# Side chain by side chain: a minibinder for LutR

LutR is a bacterial transcriptional regulator of the helix-turn-helix type. The site considered here is mostly helical, bringing together residues from the beginning, middle and later parts of the chain.

Target sequence: MKLDILTKTESFDVQKTIISKIRDLINLKNLEPGDKLPSERMLSEKFEVTRSNVREAIQKLEFYGLLKSIPQSGTFVANIGVTALNGMIEDILRLEEPDFKSLVETRILLELKTARLAALRRTDEDLVKMKEALDAYSEKVNNGEDAVQEDLLFHLAIAKASGNSTMNTFMLIITPEIITNFEKYHVCDKSLAELGIVEHQSIFDAIKKQDPQLAKQKMKEHFKILYQYCYNT

The binder, a 78-residue miniprotein, met this surface mainly through its first and third helices.

Starting sequence: SEEKRRLRLEIRINLMRLESTGYSTPDVTEAEIEAMDLDELRRLHRRAATLAAISLIINNMALYKAFFGGDGSGAAAQ

Co-folded model of the target and the binder:
């Protein structure tokens, strides 16, 4: 228990540290798919860890398809990073195919809370970001253009303003699935998009005024059609 | 183009994912993303996706540690 628990905990922390340092290396050196990492020995020296620790971290990243080791040639950034990311997200969501109703219900639950929290916690910088997204949405709608992306960016700005990084991360995980299914179901037509301008403004005003109950109420009203889809269609 | 619009959104989402974990994103502004040509967007898209995927692995490891890493049952399992 005592030694074995410490050994496993220490190995887990070391693996997390090595994986984080590999991410730093990829970012700082602008490594692209096909680029070679330093050898396991060089990484072990650079990161001040054992070669066995480095190998285990690399094997984990290989399992997810993010790195590829070629014997006697080295370890490379894999060419399928986008595919690997999508597969990991599907695994987290436990979906073999999208469950749009479950994603919409989850969105509603998270965003009622993030709207309330944004009203409590927002900064002036958060308001600037929300206003930029609000104006971009209105511009697209007024020009008769598809505003689905601008709608989602407004909602993501609110999630960021909530100050709850876990809820923000969950919104960022589910957003691509929502976009894909949103186009399939055609949930918003043009007349509903124009109403969305007023609804976005009312949510923003409630957050700006720091009125958490009003922000929650305006977000709930904004989701009226999505509520009908999830619970009454 | 529709491909540029899709790539810009996916890049922005992945940069937001990186920021949400406290990680420094690639040094790029919204104005620079809007100005990029298709090849530049494709390169940034692939790199941002790779960094975001690694960040998801790190987050999953953190969740595993929070629920299991301090638990004695794993040590007894041998």

None of these binders was made or assayed, so every structure and binding effect is a prediction. Each variant was built on the best design so far, called the template, and compared with it.

## Helix 3 and its neighbours

With I57L in the binder, predicted binding stayed put. I57, on helix 3, had rested against target K60, Y64 and M88. Leucine kept the first two and traded M88 for target I19, suggesting room for either hydrophobic shape. The template kept isoleucine.

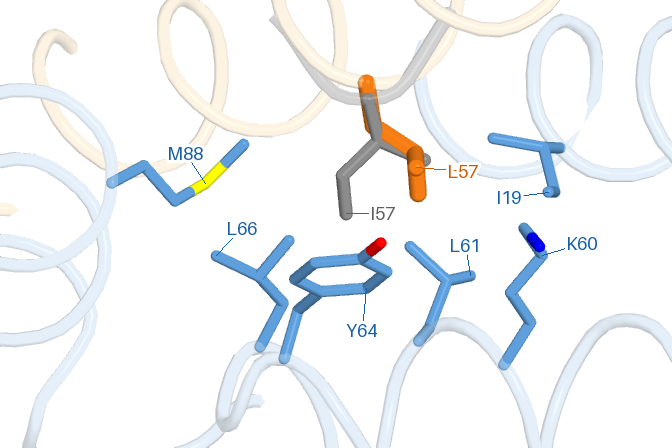
I57L, with the old side chain in gray, the new one in orange, and target residues including I19, K60, Y64 and M88 in blue. Here and below, any dashes link polar atoms that lie close in one sampled model; the text counts only contacts that most of the models share.

The R5L+R43V+A49S+I54L variant was predicted to bind worse. In the template, binder R5 formed a salt bridge with target E150, and binder R43 lay against target E32. Binder A49 touched target V82, while binder I54 met target R23 and L61. The variant could not be placed reliably on LutR, so the cause remained open.

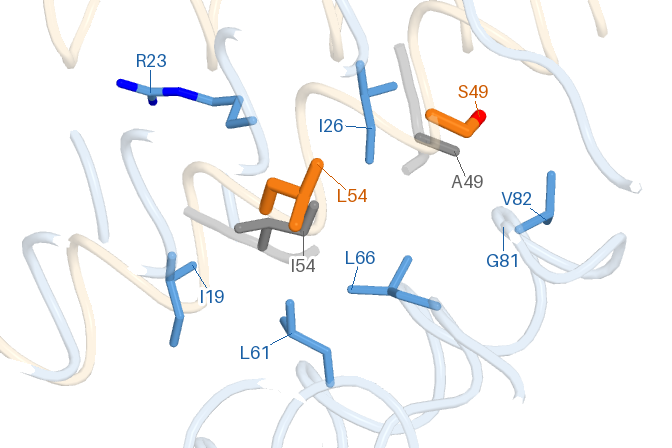
I54L and A49S with target R23, I26, L61, L66 and V82.

For I13F+R17M+H45R+I54K, the computed verdict was a severely impaired binder, again with no trustworthy pose. Binder I13 and R17 had been near target L172, and binder H45 against target V82. Putting charges beside nonpolar target V82 and L61 was a plausible problem, as was bringing binder K54 toward positive target R23, but no substitution was tested alone.

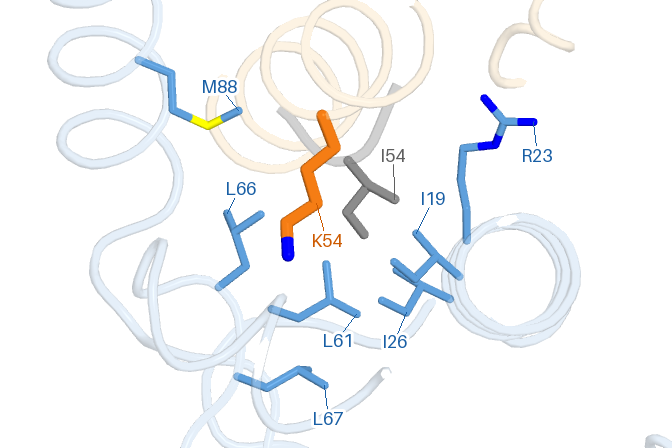
I54K laid onto the template's pose, with target I19, R23, I26 and L61.

## Along helix 1

R5P+G74I appeared inconsequential for predicted binding. Binder R5 had made a hydrogen bond to the backbone of target D146 as well as its salt bridge, whereas proline only grazed target Q149. Those polar bonds may have been worth little, being offset by repulsion from target K140. Binder position 74 made no lasting contact either way, and neither substitution was kept.

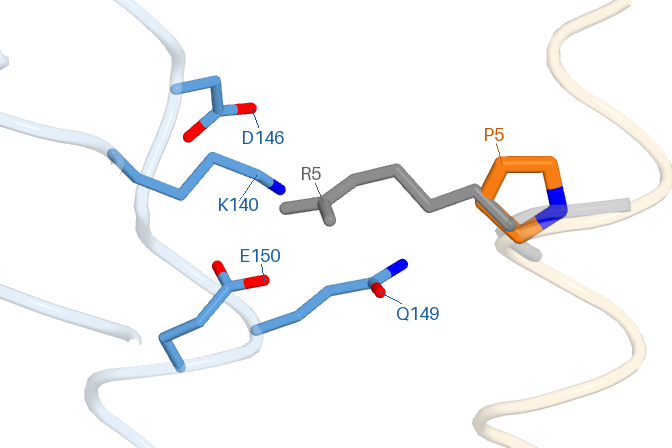
R5P with target K140, D146, Q149 and E150.

Carrying L9F+R17M+A31E+A75S, the binder was expected to bind as before. Binder F9 kept leucine's contacts with target Q149 and L153 and added L152, T175 and I179. Binder M17 lost arginine's hydrogen bond to the backbone of target L172 but lay against that residue and I173. The other two positions stayed off the interface. More contact brought no clear gain, and the template stood.

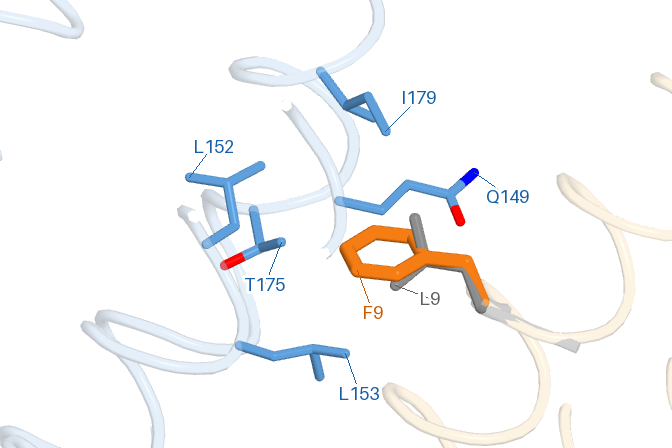
L9F with target Q149, L152, L153, T175 and I179.

With M16R+A62S, binding was predicted to be poorer. Binder M16 had leaned on target L172, while binder A62 only brushed target K16. No dependable pose emerged, but a charged arginine seemed a poor replacement for methionine against a leucine.

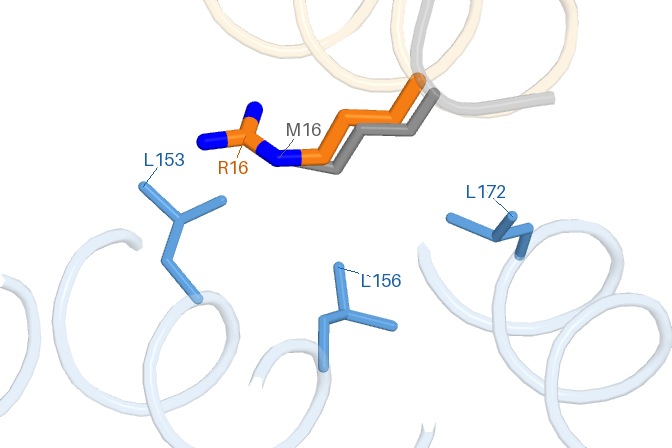
M16R with target L153, L156 and L172.

When M16Q was made alone, predicted binding went down. Glutamine is about as long as methionine but ends in a polar amide. Although the variant's placement was uncertain, both replacements at binder position 16 suggested that target L172 preferred a nonpolar partner.

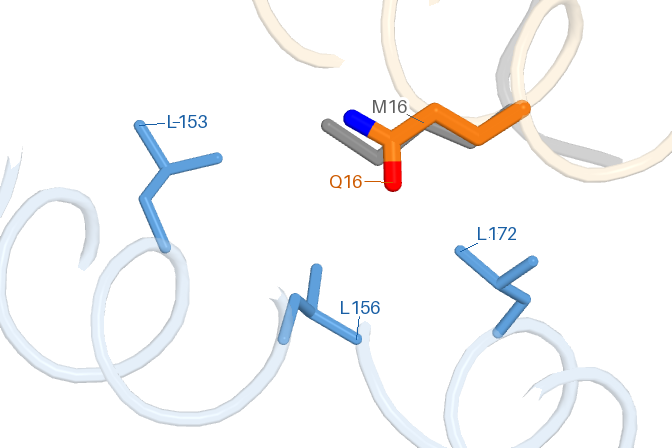
M16Q with target L153, L156 and L172.

## The later turns of helix 3

The N59F variant was predicted to bind far better. Binder N59 had made no steady contact, whereas phenylalanine settled against target T166, T169, F170 and I173. Binder L56 also reached target I173, though the loop after helix 1 lost some hydrogen bonds. The ring probably paid off by covering a largely nonpolar patch that had gone unused. This became the template.

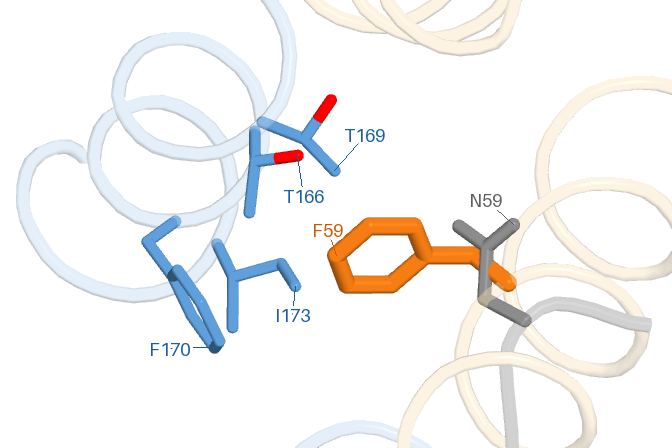
N59F with target T166, T169, F170 and I173.

The modelled verdict on I54E+I57K was a much weaker binder. Binder I54 had rested on target R23, and binder I57 on target Y64 and M88. The new pose was unreliable, but stripping water from two charged side chains would likely cost more than any pairing with target R23 could repay.

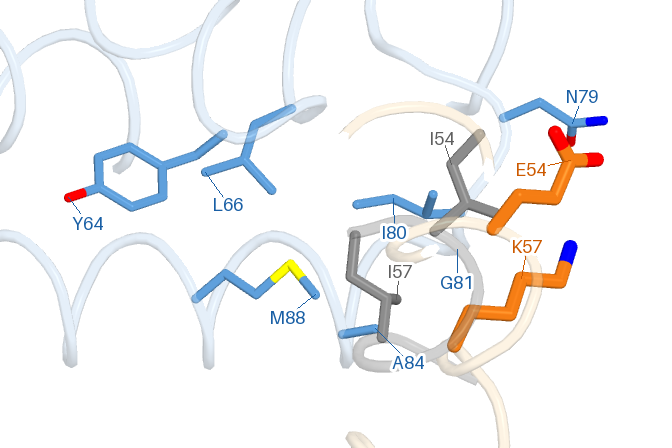
I57K and I54E with target Y64, L66, I80, A84 and M88.

R46T+N60T appeared beneficial to predicted binding. Binder position 46 only skimmed the target before and after. Binder N60 had touched target I92, while threonine instead met target M1 and L3, perhaps helped by its methyl group. Binder A49 and L51 also gained contacts with target L85 and I26, respectively. The two effects could not be separated, and both substitutions entered the template.

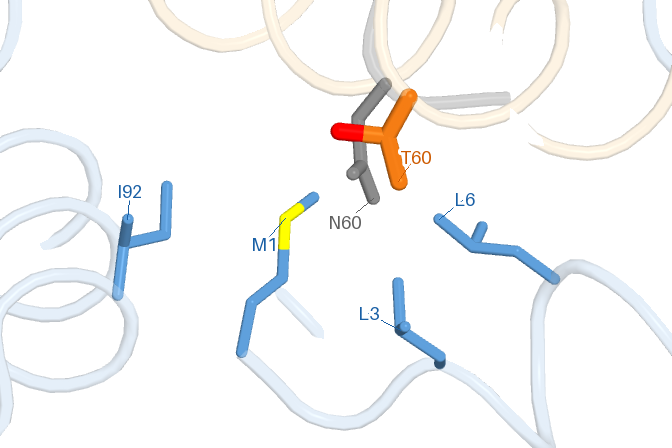
N60T with target M1, L3, L6 and I92.

## Both binding helices and the loop after helix 1

Given S20Y+S24E, the binder was expected to bind far less readily. Binder S20 had formed a hydrogen bond with target T169, and tyrosine gave it up to lie against target K160 and L172. Binder S24 had made hydrogen bonds to target N27, which glutamate hardly reached. Either loss could have mattered, and tyrosine may have been too bulky for serine's place.

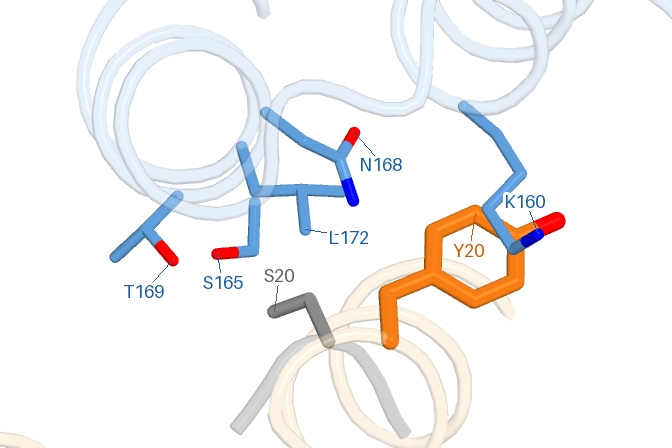
S20Y with target K160, S165, N168, T169 and L172.

With L9F+T46R+I58L+T60F, binding was predicted to be better. Binder F9 and L58 kept their predecessors' partners, and the restored R46 pressed against target P33 and V82. Binder F60 exchanged target M1 and L3 for I92 and I173. A second ring against hydrophobic residues was an appealing explanation, though no variant isolated it. All four substitutions were carried forward.

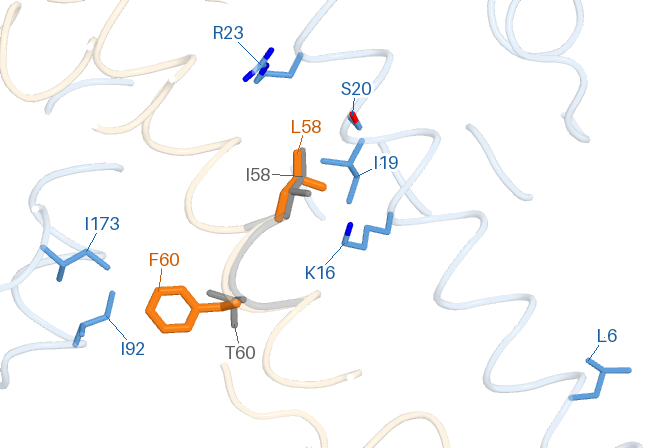
I58L and T60F with target K16, I19, S20, I92 and I173.

When I13N+T50E was introduced, predicted binding fell steeply. Binder I13 had lightly touched target L152, L156, L172 and P176, and binder T50 had grazed target L66, V77 and G81. No convincing pose remained. Both neighbourhoods were nonpolar, so an amide or a charge may have been costly even where the original contact was light.

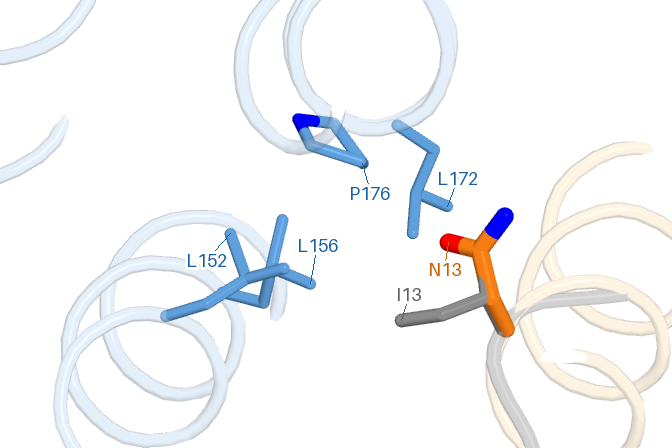
I13N laid onto the template's pose, with target L152, L156, L172 and P176.

The R6M+F9H+E19D+S20D variant was computed to bind far worse. The binder shifted, leaving all four positions without steady contact. Binder R6 and E19 had been peripheral, but F9 had covered target Q149, L152 and L153, and binder S20 had bonded to target T169. A more polar ring at position 9 or a charge at 20 could have unseated helix 1.

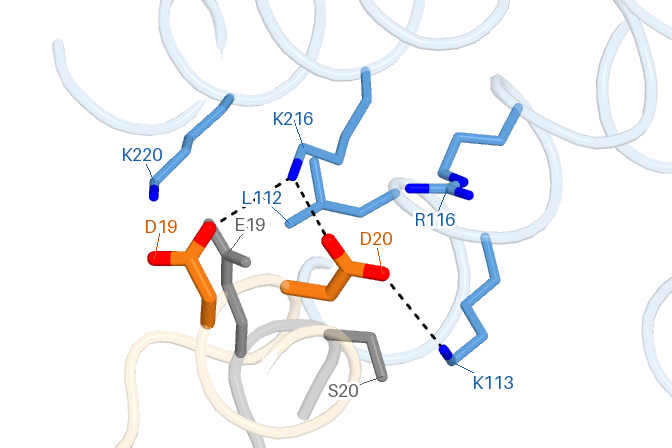
S20D and E19D, with the old binder laid onto the variant's pose, near target L112, K113, R116, K216 and K220.

For A49I+I54K+F60I+L63M, the predicted verdict was a heavily impaired binder. The pose moved: binder position 49 lost target V82, and position 54 left target R23 and L61 for D4 and L6. Binder I60 kept target I92 but lost I173, while binder M63 stayed on target F170. The result fitted the earlier trouble with charge at binder position 54, although crowding at 49 or losing the ring at 60 could also have contributed.

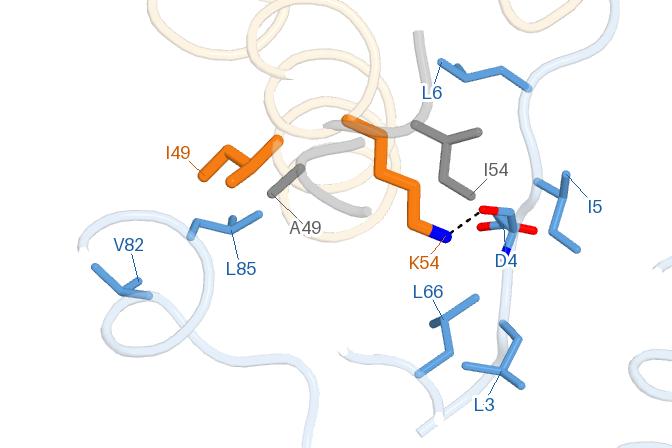
I54K and A49I with target D4, L6, L66, V82 and L85.

L18I+S24R appeared beneficial to modelled binding. Binder position 18 only brushed target R23 in either form. Binder R24 kept the backbone hydrogen bonds to target R23 and N27 but lacked serine's side-chain bond to the latter, and binder S55 lost its bond to target R23. These contacts did not explain the gain. Both substitutions were kept.

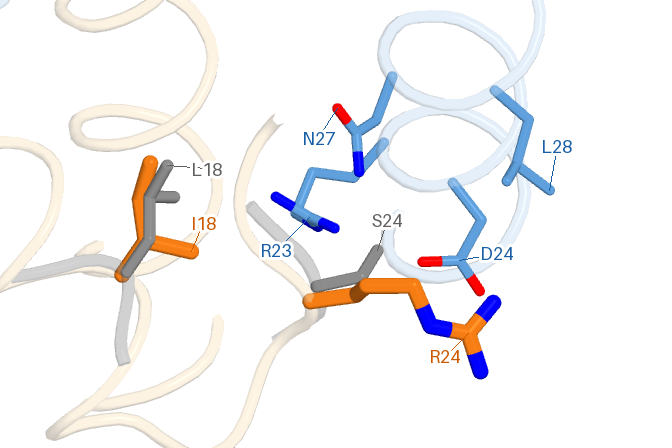
S24R and L18I with target R23, D24, N27 and L28.

## What LutR wants from a binder

That last variant was the best overall, with a confidently modelled interface and far better predicted binding than the start. It carried L9F+L18I+S24R+I58L+N59F+N60F.

Final sequence: SEEKRRLRFEIRINLMRIESTGYRTPDVTEAEIEAMDLDELRRLHRRAATLAAISLILFFMALYKAFFGGDGSGAAAQ

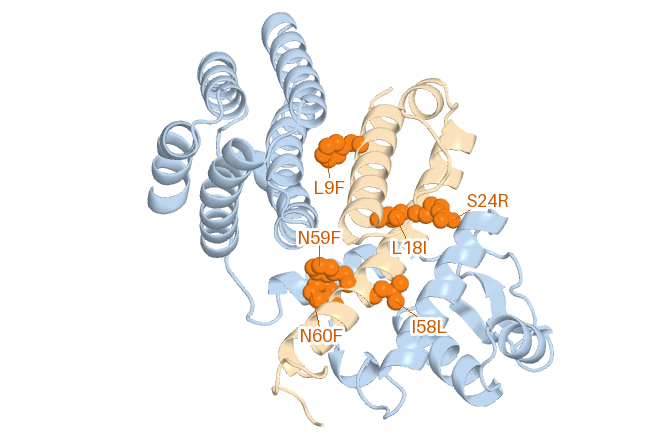
The final complex, with the target in pale blue, the binder in pale orange, and side chains that differ from the start as orange spheres.

The predictions favored a broad hydrophobic face on binder helix 3. The clearest evidence was for phenylalanine at 59, against target T166, T169 and F170. The best design paired it with another at 60, kept aliphatic side chains at 54, 57 and 58, and left a small alanine at 49.

On helix 1, they favored leucine or phenylalanine at 9, isoleucine at 13, methionine at 16 against target L172, and a small serine at 20 to bond with target T169. The following loop held target R23 and N27 through backbone hydrogen bonds, while the salt bridge from binder position 5 seemed dispensable.

They argued against polar replacements at binder position 16. With less certainty, since these substitutions came in groups, they also disfavored charges at 50, 54 and 57, polar residues at 9 and 13, and bulk or charge at 20.